Researcher: The target is a Ner winged helix-turn-helix DNA-binding domain-containing protein from Pseudoxanthomonas, or possibly one domain of it, and the binder is a nanobody.

Target sequence: MTGTREQHEVIKMRLRLVGSSLACIARELGIQPTTVTATSQGKRRSRRIEQAIARKLGCTPQSLWPGRYVEASAEGDPP

Starting nanobody: QVQLVESGGRLVQTGGSLRLSCAASGDTFRIPDMGWFRQAPGKEREFVAAISLANGRTYYADSVAGRFTISRDNAKNTVALQMNSLKPEDTAIYYCAAFSYSPSGKSGDYWGQGTQVTVSS

Structure prediction before any mutation:
């Protein structure tokens, strides 16, 4: 997984392929689309928004943004 | 494990057309989405086009919308990118990508080695 801009483009694409979008997520959450976009880009953090994106894609926030969730301890937890 | 093999990149004239192909092999039944990214010299890799193998839905970057068409052949686990009205700005290494999903919420990305497309003036 390369830089944050590439991952943001991947997230936009994957959302469109499941019939959603960052704008759809913003409407569902009742917040500004720019806030959702900034969260996807890594310019801000929001557990609520990150969880909503991951849920729509059928995965976890840790799988979409491994570096944002270091306390999840994937590297430190026993298998 | 999934392997992706791109083919079809070559030199073409401005205004020309080219068709790229990508074949997926290995453990492919959890690959619902495939697509194309490209990287021009000195630039970051950028999204081009993607298709869902599950439902056929497509999505295109604004810079290629209307000129490029992505398609799939689920029986062969391949996708193709038809590129029309090519411009010098389309010159890049084109990478096939596949995005796996799992019920546990884990996802994985797979990338090919790339195929060079050069569009001359």
């Amino acid at each position: 997984m390369t830089g944050t801009r590439e991952q943001h483009e991947v997230i936009k694409m994957r959302l469109r392929l499941v019939g959603s979008s960052l704008a759809c997520i913003a409407r569902e959450l009742g917040i500004q689309p720019t806030t959702v976009t900034a969260t996807s880009q890594g310019k801000r953090r929001s557990r609520r928004i990150e969880q909503a994106i991951a849920r729509k894609l059928g995965c976890t926030p840790q799988s979409l943004w491994p570096g944002r969730y270091v306390e999840a301890s994937a590297e430190g937890d026993p298998p | 494990q999934v392997q992706l093999v791109e083919s079809g990149g070559r030199l073409v004239q401005t205004g020309g057309s080219l068709r790229l192909s990508c074949a997926a092999s290995g453990d492919t039944f959890r690959i619902p989405d495939m697509g194309w990214f490209r990287q021009a010299p000195g630039k970051e890799r950028e999204f081009v086009a993607a298709i869902s193998l599950a439902n056929g839905r497509t999505y295109y970057a604004d810079s290629v919308a209307g000129r490029f068409t992505i398609s799939r052949d689920n029986a062969k686990n391949t996708v193709a990118l038809q590129m029309n009205s090519l411009k010098p700005e389309d010159t890049a290494i084109y990478y096939c990508a596949a995005f796996s999903y799992s019920p546990s919420g884990k996802s994985g990305d797979y990338w090919g080695q790339g195929t060079q497309v050069t569009v001359s003036s």

How does this design sit?

Modeller: It lies along a target helix running through Glu6, Val10, Met13, Arg14, Arg16 and Leu17. The nanobody's framework meets Glu6, Val10 and Met13, CDR1 and CDR2 gather around Leu17, and CDR3 covers the middle and reaches the target's Leu57. Numbering is sequential along each chain, with no antibody scheme. Every structure and binding effect here is computed rather than measured.

Researcher: With that as the reference, what does aspartate in place of Tyr101, in CDR3, do?

Modeller: It is predicted to be tolerated. The tyrosine hydrogen-bonds to the target's Arg14 and packs against it and Leu57, while aspartate only grazes Leu57 and Gly58. The ring seems dispensable, but with no gain the reference stands.

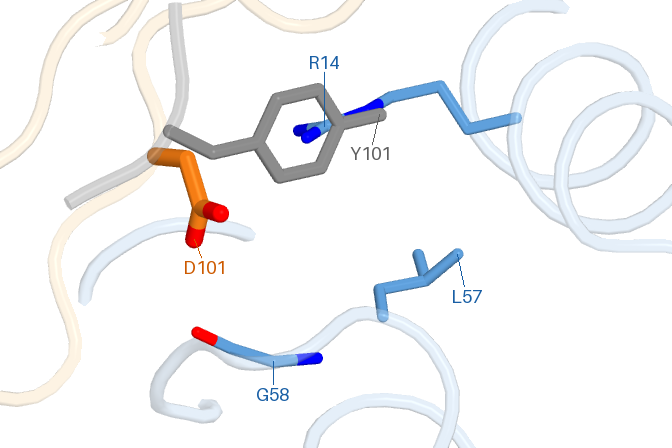
Aspartate (orange) in place of Tyr101 (gray), with the target's Arg14, Leu57 and Gly58 in blue. Only one of the repeated predictions is pictured each time, with dashes for its possible hydrogen bonds; only those that persist from model to model count as bonds in the text.

Researcher: And arginine in place of Lys106, also in CDR3?

Modeller: The mutant comes out level in the prediction and is not kept. Both long, positively charged side chains just brush the target's Ser63. The binder's Tyr101 gains contact with the target's Gly58, to no evident benefit.

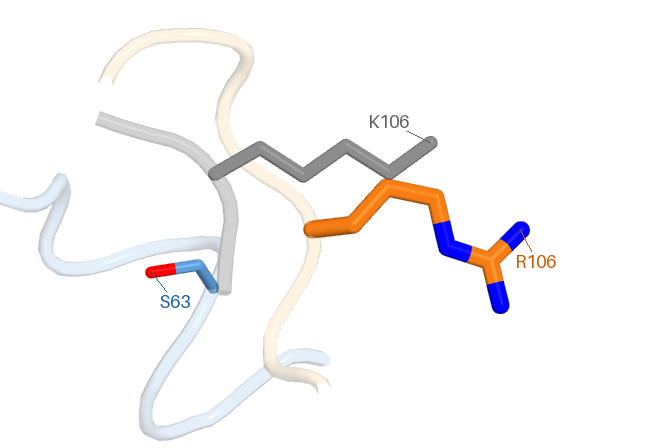
Arginine in place of Lys106, with the target's Ser63.

Researcher: What about arginine in place of Tyr59, in CDR2?

Modeller: That is predicted to be neutral, so tyrosine stays. Its ring rests on the target's Met13 and Arg16, whereas arginine hydrogen-bonds to the Arg16 backbone and lies against Arg16 and Leu17. The pose shifts: the binder's Phe37 trades Val10 for Glu9 and Met13, and its Phe47 reaches Arg16. But the binder's Arg45 loses a salt bridge to Glu6, and its Asn55 a hydrogen bond to the Leu17 backbone. Gains and losses appear to cancel.

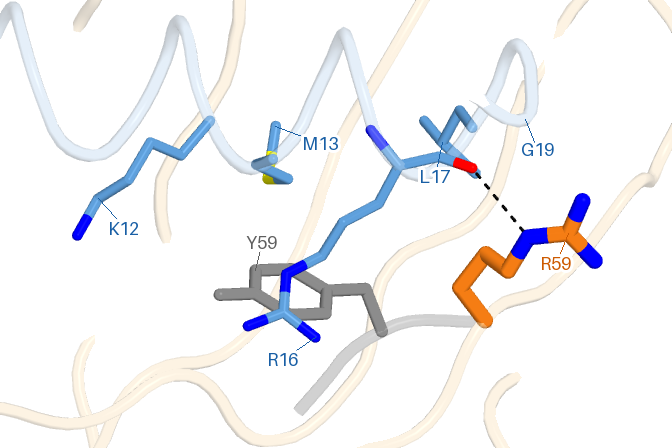
Arginine in place of Tyr59, with the target's Met13, Arg16 and Leu17.

Researcher: How does methionine fare in place of Asp33, in CDR1?

Modeller: It comes out behind in the prediction. Aspartate sits against the target's Leu17, which might seem to invite a hydrophobic partner, yet the mutant has no reliable pose. A short, acidic side chain may better suit a spot near the target's Arg14.

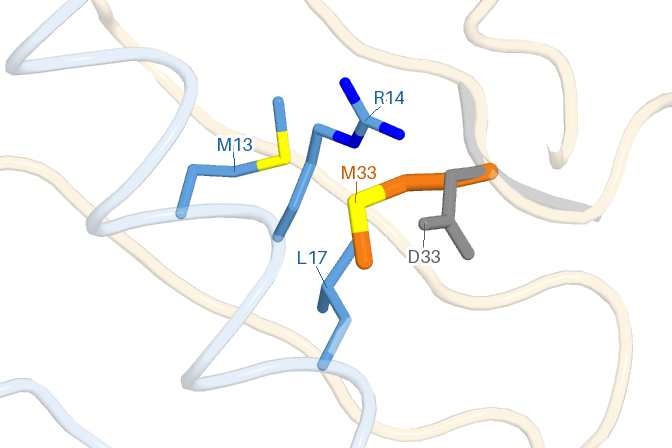
Methionine in place of Asp33, laid onto the reference pose, with the target's Met13, Arg14 and Leu17.

Researcher: What happens with valine in place of Tyr101?

Modeller: It is predicted to stabilize the complex and becomes the reference. Valine gives up the tyrosine's hydrogen bond and packing, only skimming the target's Arg14, Leu57, Gly58 and Cys59. However, the binder's Ser107 now hydrogen-bonds to Arg14, packs against Cys59 and bonds through its backbone to Ser63. A compact, nonpolar residue may let CDR3 settle; size alone is unlikely to explain it, since aspartate brings no gain.

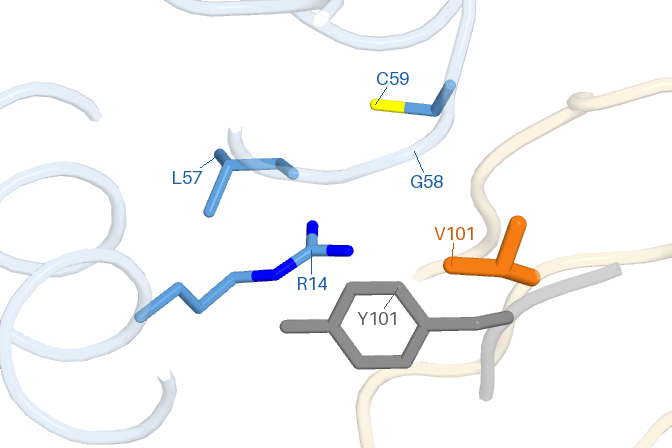
Valine in place of Tyr101, with the target's Arg14, Leu57, Gly58 and Cys59.

Researcher: Then what of alanine in place of Ser107?

Modeller: The prediction has it tolerated, and serine stays. Alanine loses the hydrogen bond to the target's Arg14 but retains the Cys59 packing and the backbone bond to Ser63. The binder's Asp33 gains a salt bridge to Arg14, which may make up for the missing hydroxyl.

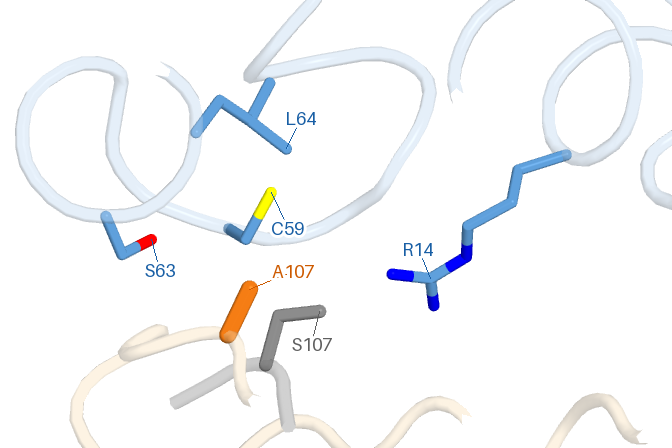
Alanine in place of Ser107, with the target's Arg14, Cys59 and Ser63.

Researcher: Tyrosine in place of Ala50, in CDR2?

Modeller: This is predicted to be severely damaging. Alanine's methyl group fits against the target's Met13, and with tyrosine no dependable pose emerges. There is probably no room for a ring.

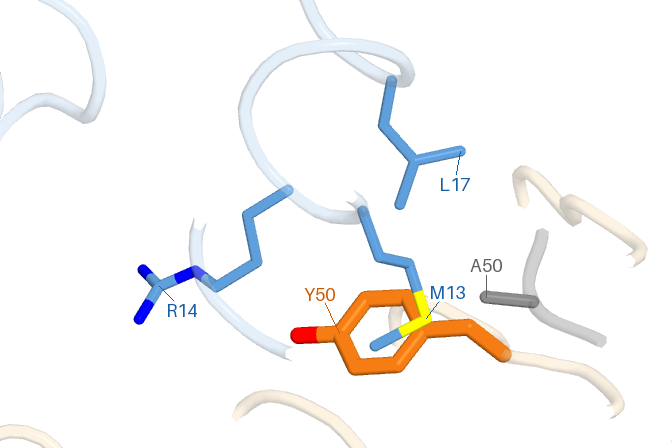
Tyrosine in place of Ala50, with the target's Met13, Arg14 and Leu17.

Researcher: How about methionine in place of Phe99, in CDR3?

Modeller: The mutant comes out far behind in the prediction. In the reference, phenylalanine spans the target's Val10, Met13 and Arg14; with methionine, the binder's placement is uncertain. A flexible chain may be a poor substitute for a broad, rigid ring.

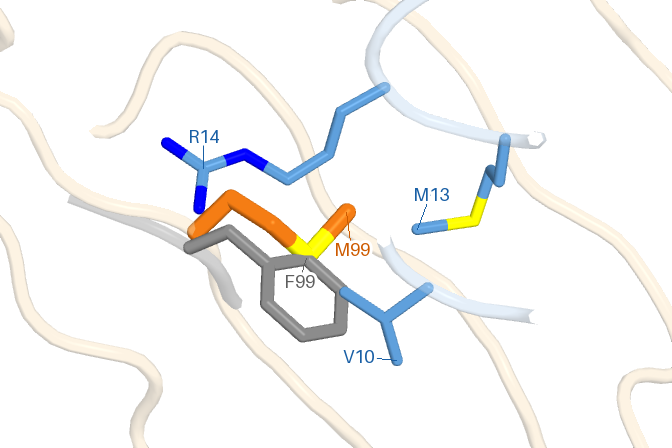
Methionine in place of Phe99, with the target's Val10, Met13 and Arg14.

Researcher: And tyrosine in place of Asp33?

Modeller: It is predicted to destabilize the complex greatly. Where aspartate rests on the target's Leu17, tyrosine yields no trustworthy pose. Like methionine, it adds bulk and removes the negative charge, and these mutants cannot separate the two effects.

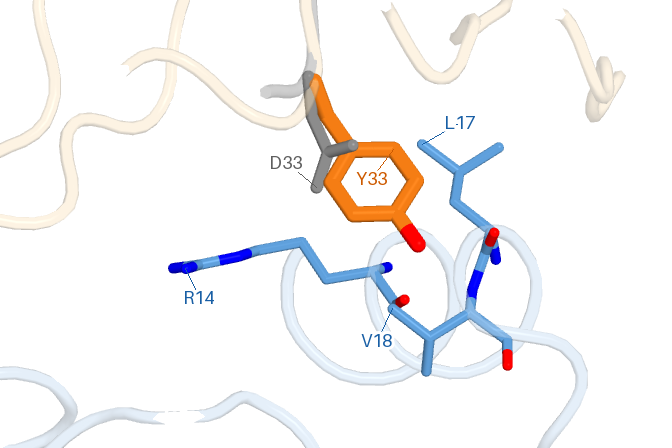
Tyrosine in place of Asp33, laid onto the reference pose, with the target's Arg14, Leu17 and Val18.

Researcher: What does phenylalanine do in place of Ile51, in CDR2?

Modeller: The mutation is predicted to be damaging. Either residue makes only glancing contact with the target's Leu17. The binder's Ser52 gains packing on Leu17, while its framework Trp111 loses contact with Glu6. Position 51 usually faces into the nanobody, so extra bulk might disturb how it sits, though the contacts leave this unsettled.

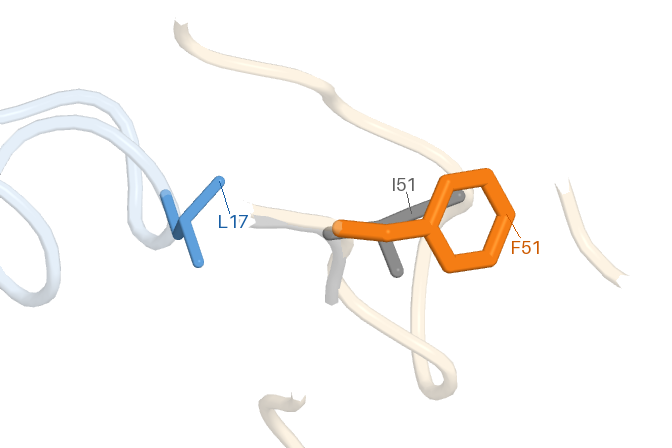
Phenylalanine in place of Ile51, with the target's Leu17.

Researcher: Leucine in place of Arg57, in the same loop?

Modeller: It comes out about even in the prediction, leaving the reference unchanged. Both side chains lie against the target's Leu17, suggesting that arginine's hydrocarbon stem serves here and its charge matters little.

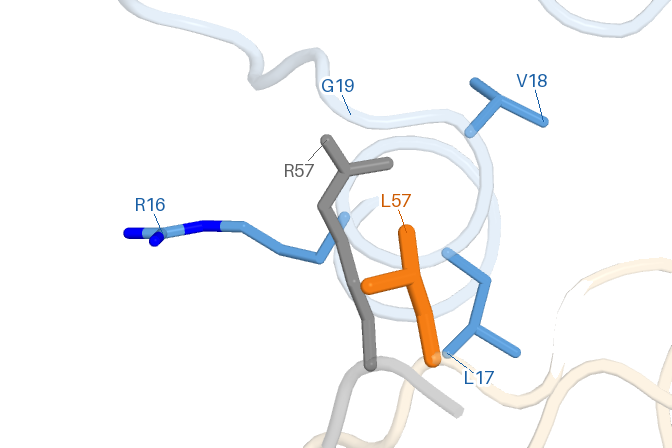
Leucine in place of Arg57, with the target's Arg16, Leu17 and Val18.

Researcher: What is the effect of serine in place of Phe99?

Modeller: Serine is predicted to be highly damaging. It keeps contact with the target's Arg14 but loses Val10 and Met13. Elsewhere, the binder's Tyr59 comes off Met13, its Ser107 comes off Cys59, and its Gly105 loses a backbone-to-backbone hydrogen bond with Thr60. The ring seems to support contacts well beyond its own.

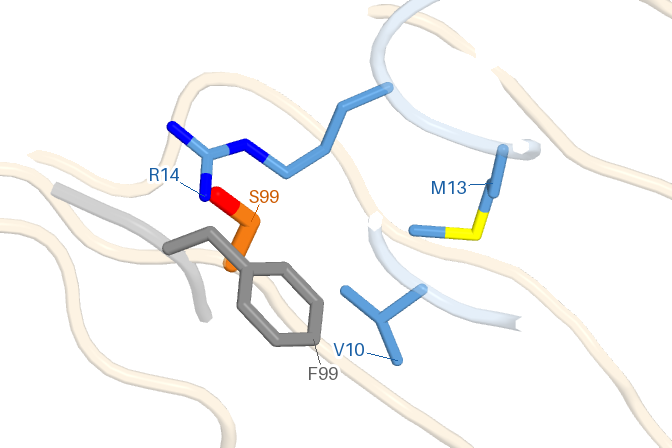
Serine in place of Phe99, with the target's Val10, Met13 and Arg14.

Researcher: And isoleucine in place of Phe99?

Modeller: It falls far behind in the prediction, with no convincing pose. Isoleucine is hydrophobic, but its short, branched shape presumably cannot cover the target's Val10, Met13 and Arg14 as the ring does.

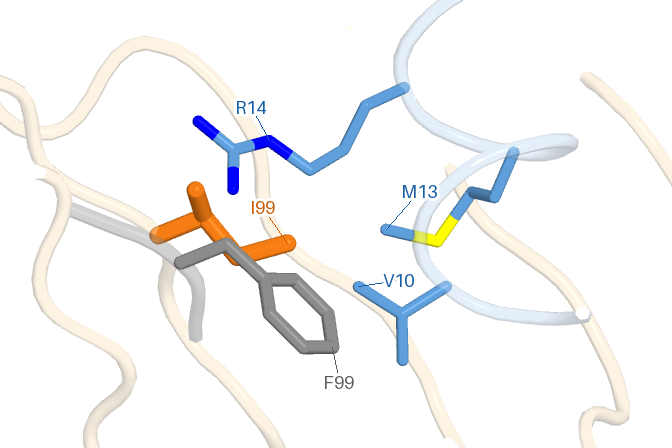
Isoleucine in place of Phe99, with the target's Val10, Met13 and Arg14.

Researcher: What about serine in place of Met34, in CDR1?

Modeller: Strong destabilization of the complex is predicted. Methionine has no consistent contact with the target, and the mutant has no reliable pose, so contacts offer no explanation. This position normally packs into the nanobody's core, where a small polar residue could undermine the binding loops.

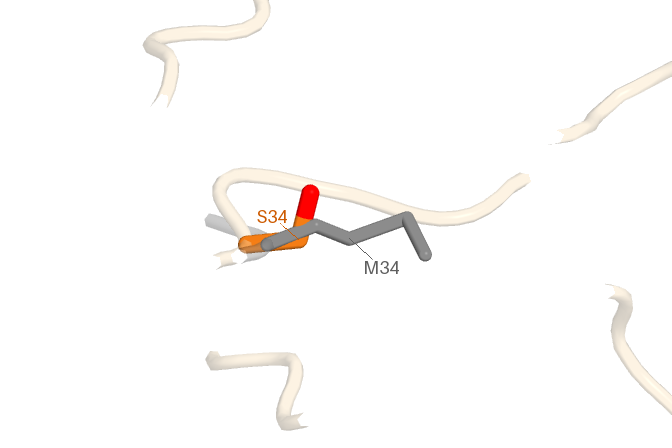
Serine in place of Met34, with no target residue near enough to be drawn.

Researcher: How does arginine in place of Tyr59 fare now that the reference carries Val101?

Modeller: Here it is predicted to be damaging. Arginine again leaves the target's Met13, bonding to the Arg16 backbone and lying against Arg16 and Leu17. This time the binder's Gly105 loses its bond to Thr60, and its Ser107 loses both Arg14 and Cys59. A mutation that is neutral in the starting design may cost more once there are these CDR3 contacts to disrupt.

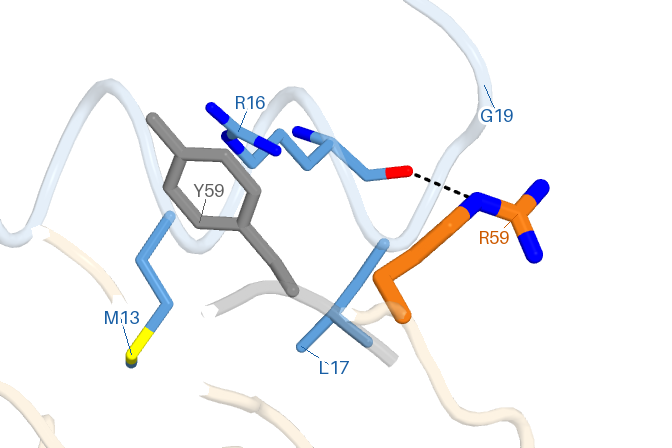
Arginine in place of Tyr59, with the target's Met13, Arg16 and Leu17.

Researcher: Leucine in place of Phe99?

Modeller: That is predicted to destabilize the complex severely. The ring's packing on the target's Val10, Met13 and Arg14 gives way to an uncertain pose. Taken with methionine and isoleucine, this suggests that hydrophobicity is not enough without the flat aromatic shape.

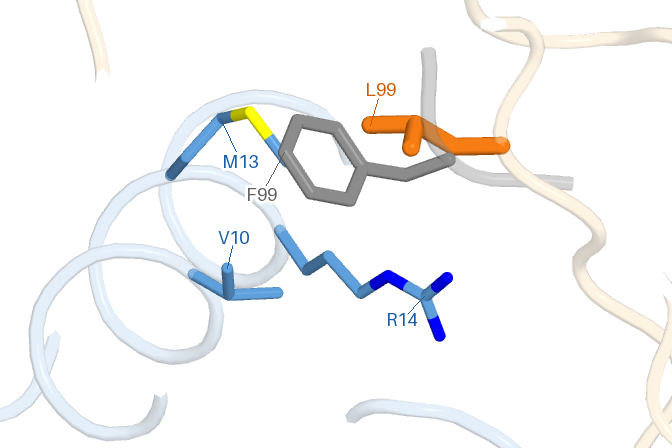
Leucine in place of Phe99, with the target's Val10, Met13 and Arg14.

Researcher: What does isoleucine do in place of Lys106?

Modeller: It comes out ahead in the prediction and joins Val101 in the reference. Lysine only brushes the target's Ser63, while isoleucine packs against it. A branched, uncharged side chain plausibly settles there better than flexible lysine or arginine.

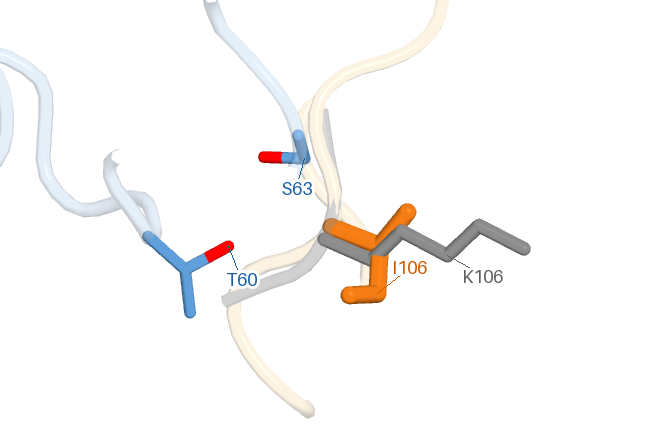
Isoleucine in place of Lys106, with the target's Thr60 and Ser63.

Researcher: And glutamine in place of Pro32, in CDR1?

Modeller: The mutation is predicted to be advantageous and is kept. Proline has no lasting contact with the target, and glutamine only grazes its Leu57, which hardly explains the gain. Removing proline's backbone constraint might help CDR1 adjust.

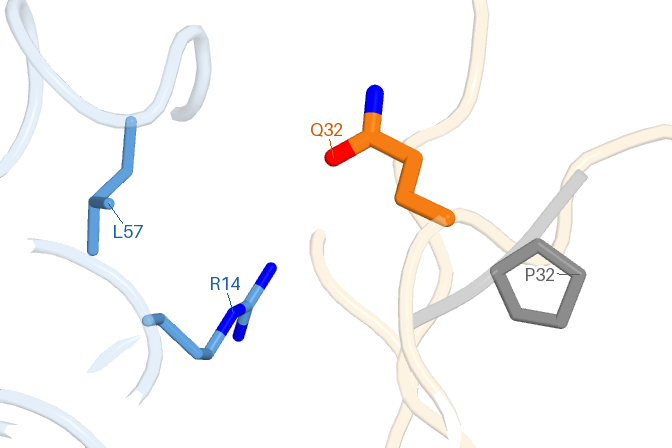
Glutamine in place of Pro32, with the target's Arg14 and Leu57.

Researcher: Which design is best overall?

Modeller: The one with glutamine in place of Pro32, valine in place of Tyr101 and isoleucine in place of Lys106. It comes out far ahead of the start in the prediction, with a confidently modelled interface.

Final nanobody: QVQLVESGGRLVQTGGSLRLSCAASGDTFRIQDMGWFRQAPGKEREFVAAISLANGRTYYADSVAGRFTISRDNAKNTVALQMNSLKPEDTAIYYCAAFSVSPSGISGDYWGQGTQVTVSS

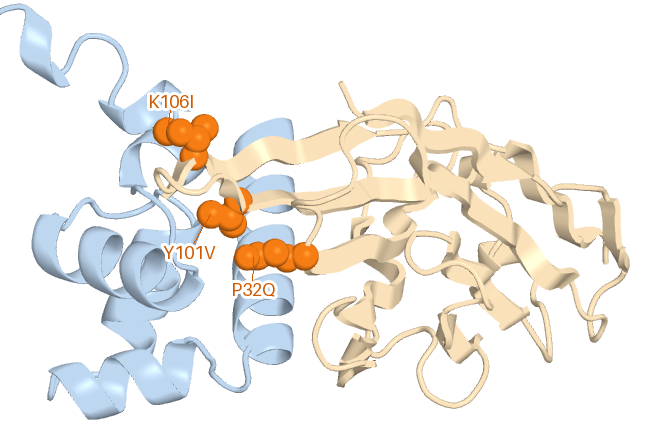
The final complex, with the target pale blue, the binder pale orange and the side chains that differ from the start as orange spheres.

Researcher: So what does this target want from a binder?

Modeller: The predictions favor close nonpolar cover of the target's Val10, Met13 and Leu17. On the binder, that means phenylalanine at 99, a small residue at 50 and tyrosine at 59, flanked by framework Phe37 and Phe47. Position 57 can meet Leu17 with arginine or leucine.

Complementary charges surround that patch in the final model. The binder's Asp33 pairs with the target's Arg14, and its Glu44 and Arg45, both untested by mutation, pair with Arg5 and Glu6. In CDR3, the predictions favor valine at 101 and isoleucine at 106, with serine or alanine at 107, against the target's Cys59 and Ser63 and secured by backbone hydrogen bonds to Thr60 and Ser63. In CDR1, they prefer glutamine to proline at 32.

They argue against giving up the binder's ring at 99, putting bulky residues at 33, 50 or 51, shrinking Met34 to serine, and using arginine at 59 once those CDR3 contacts have formed.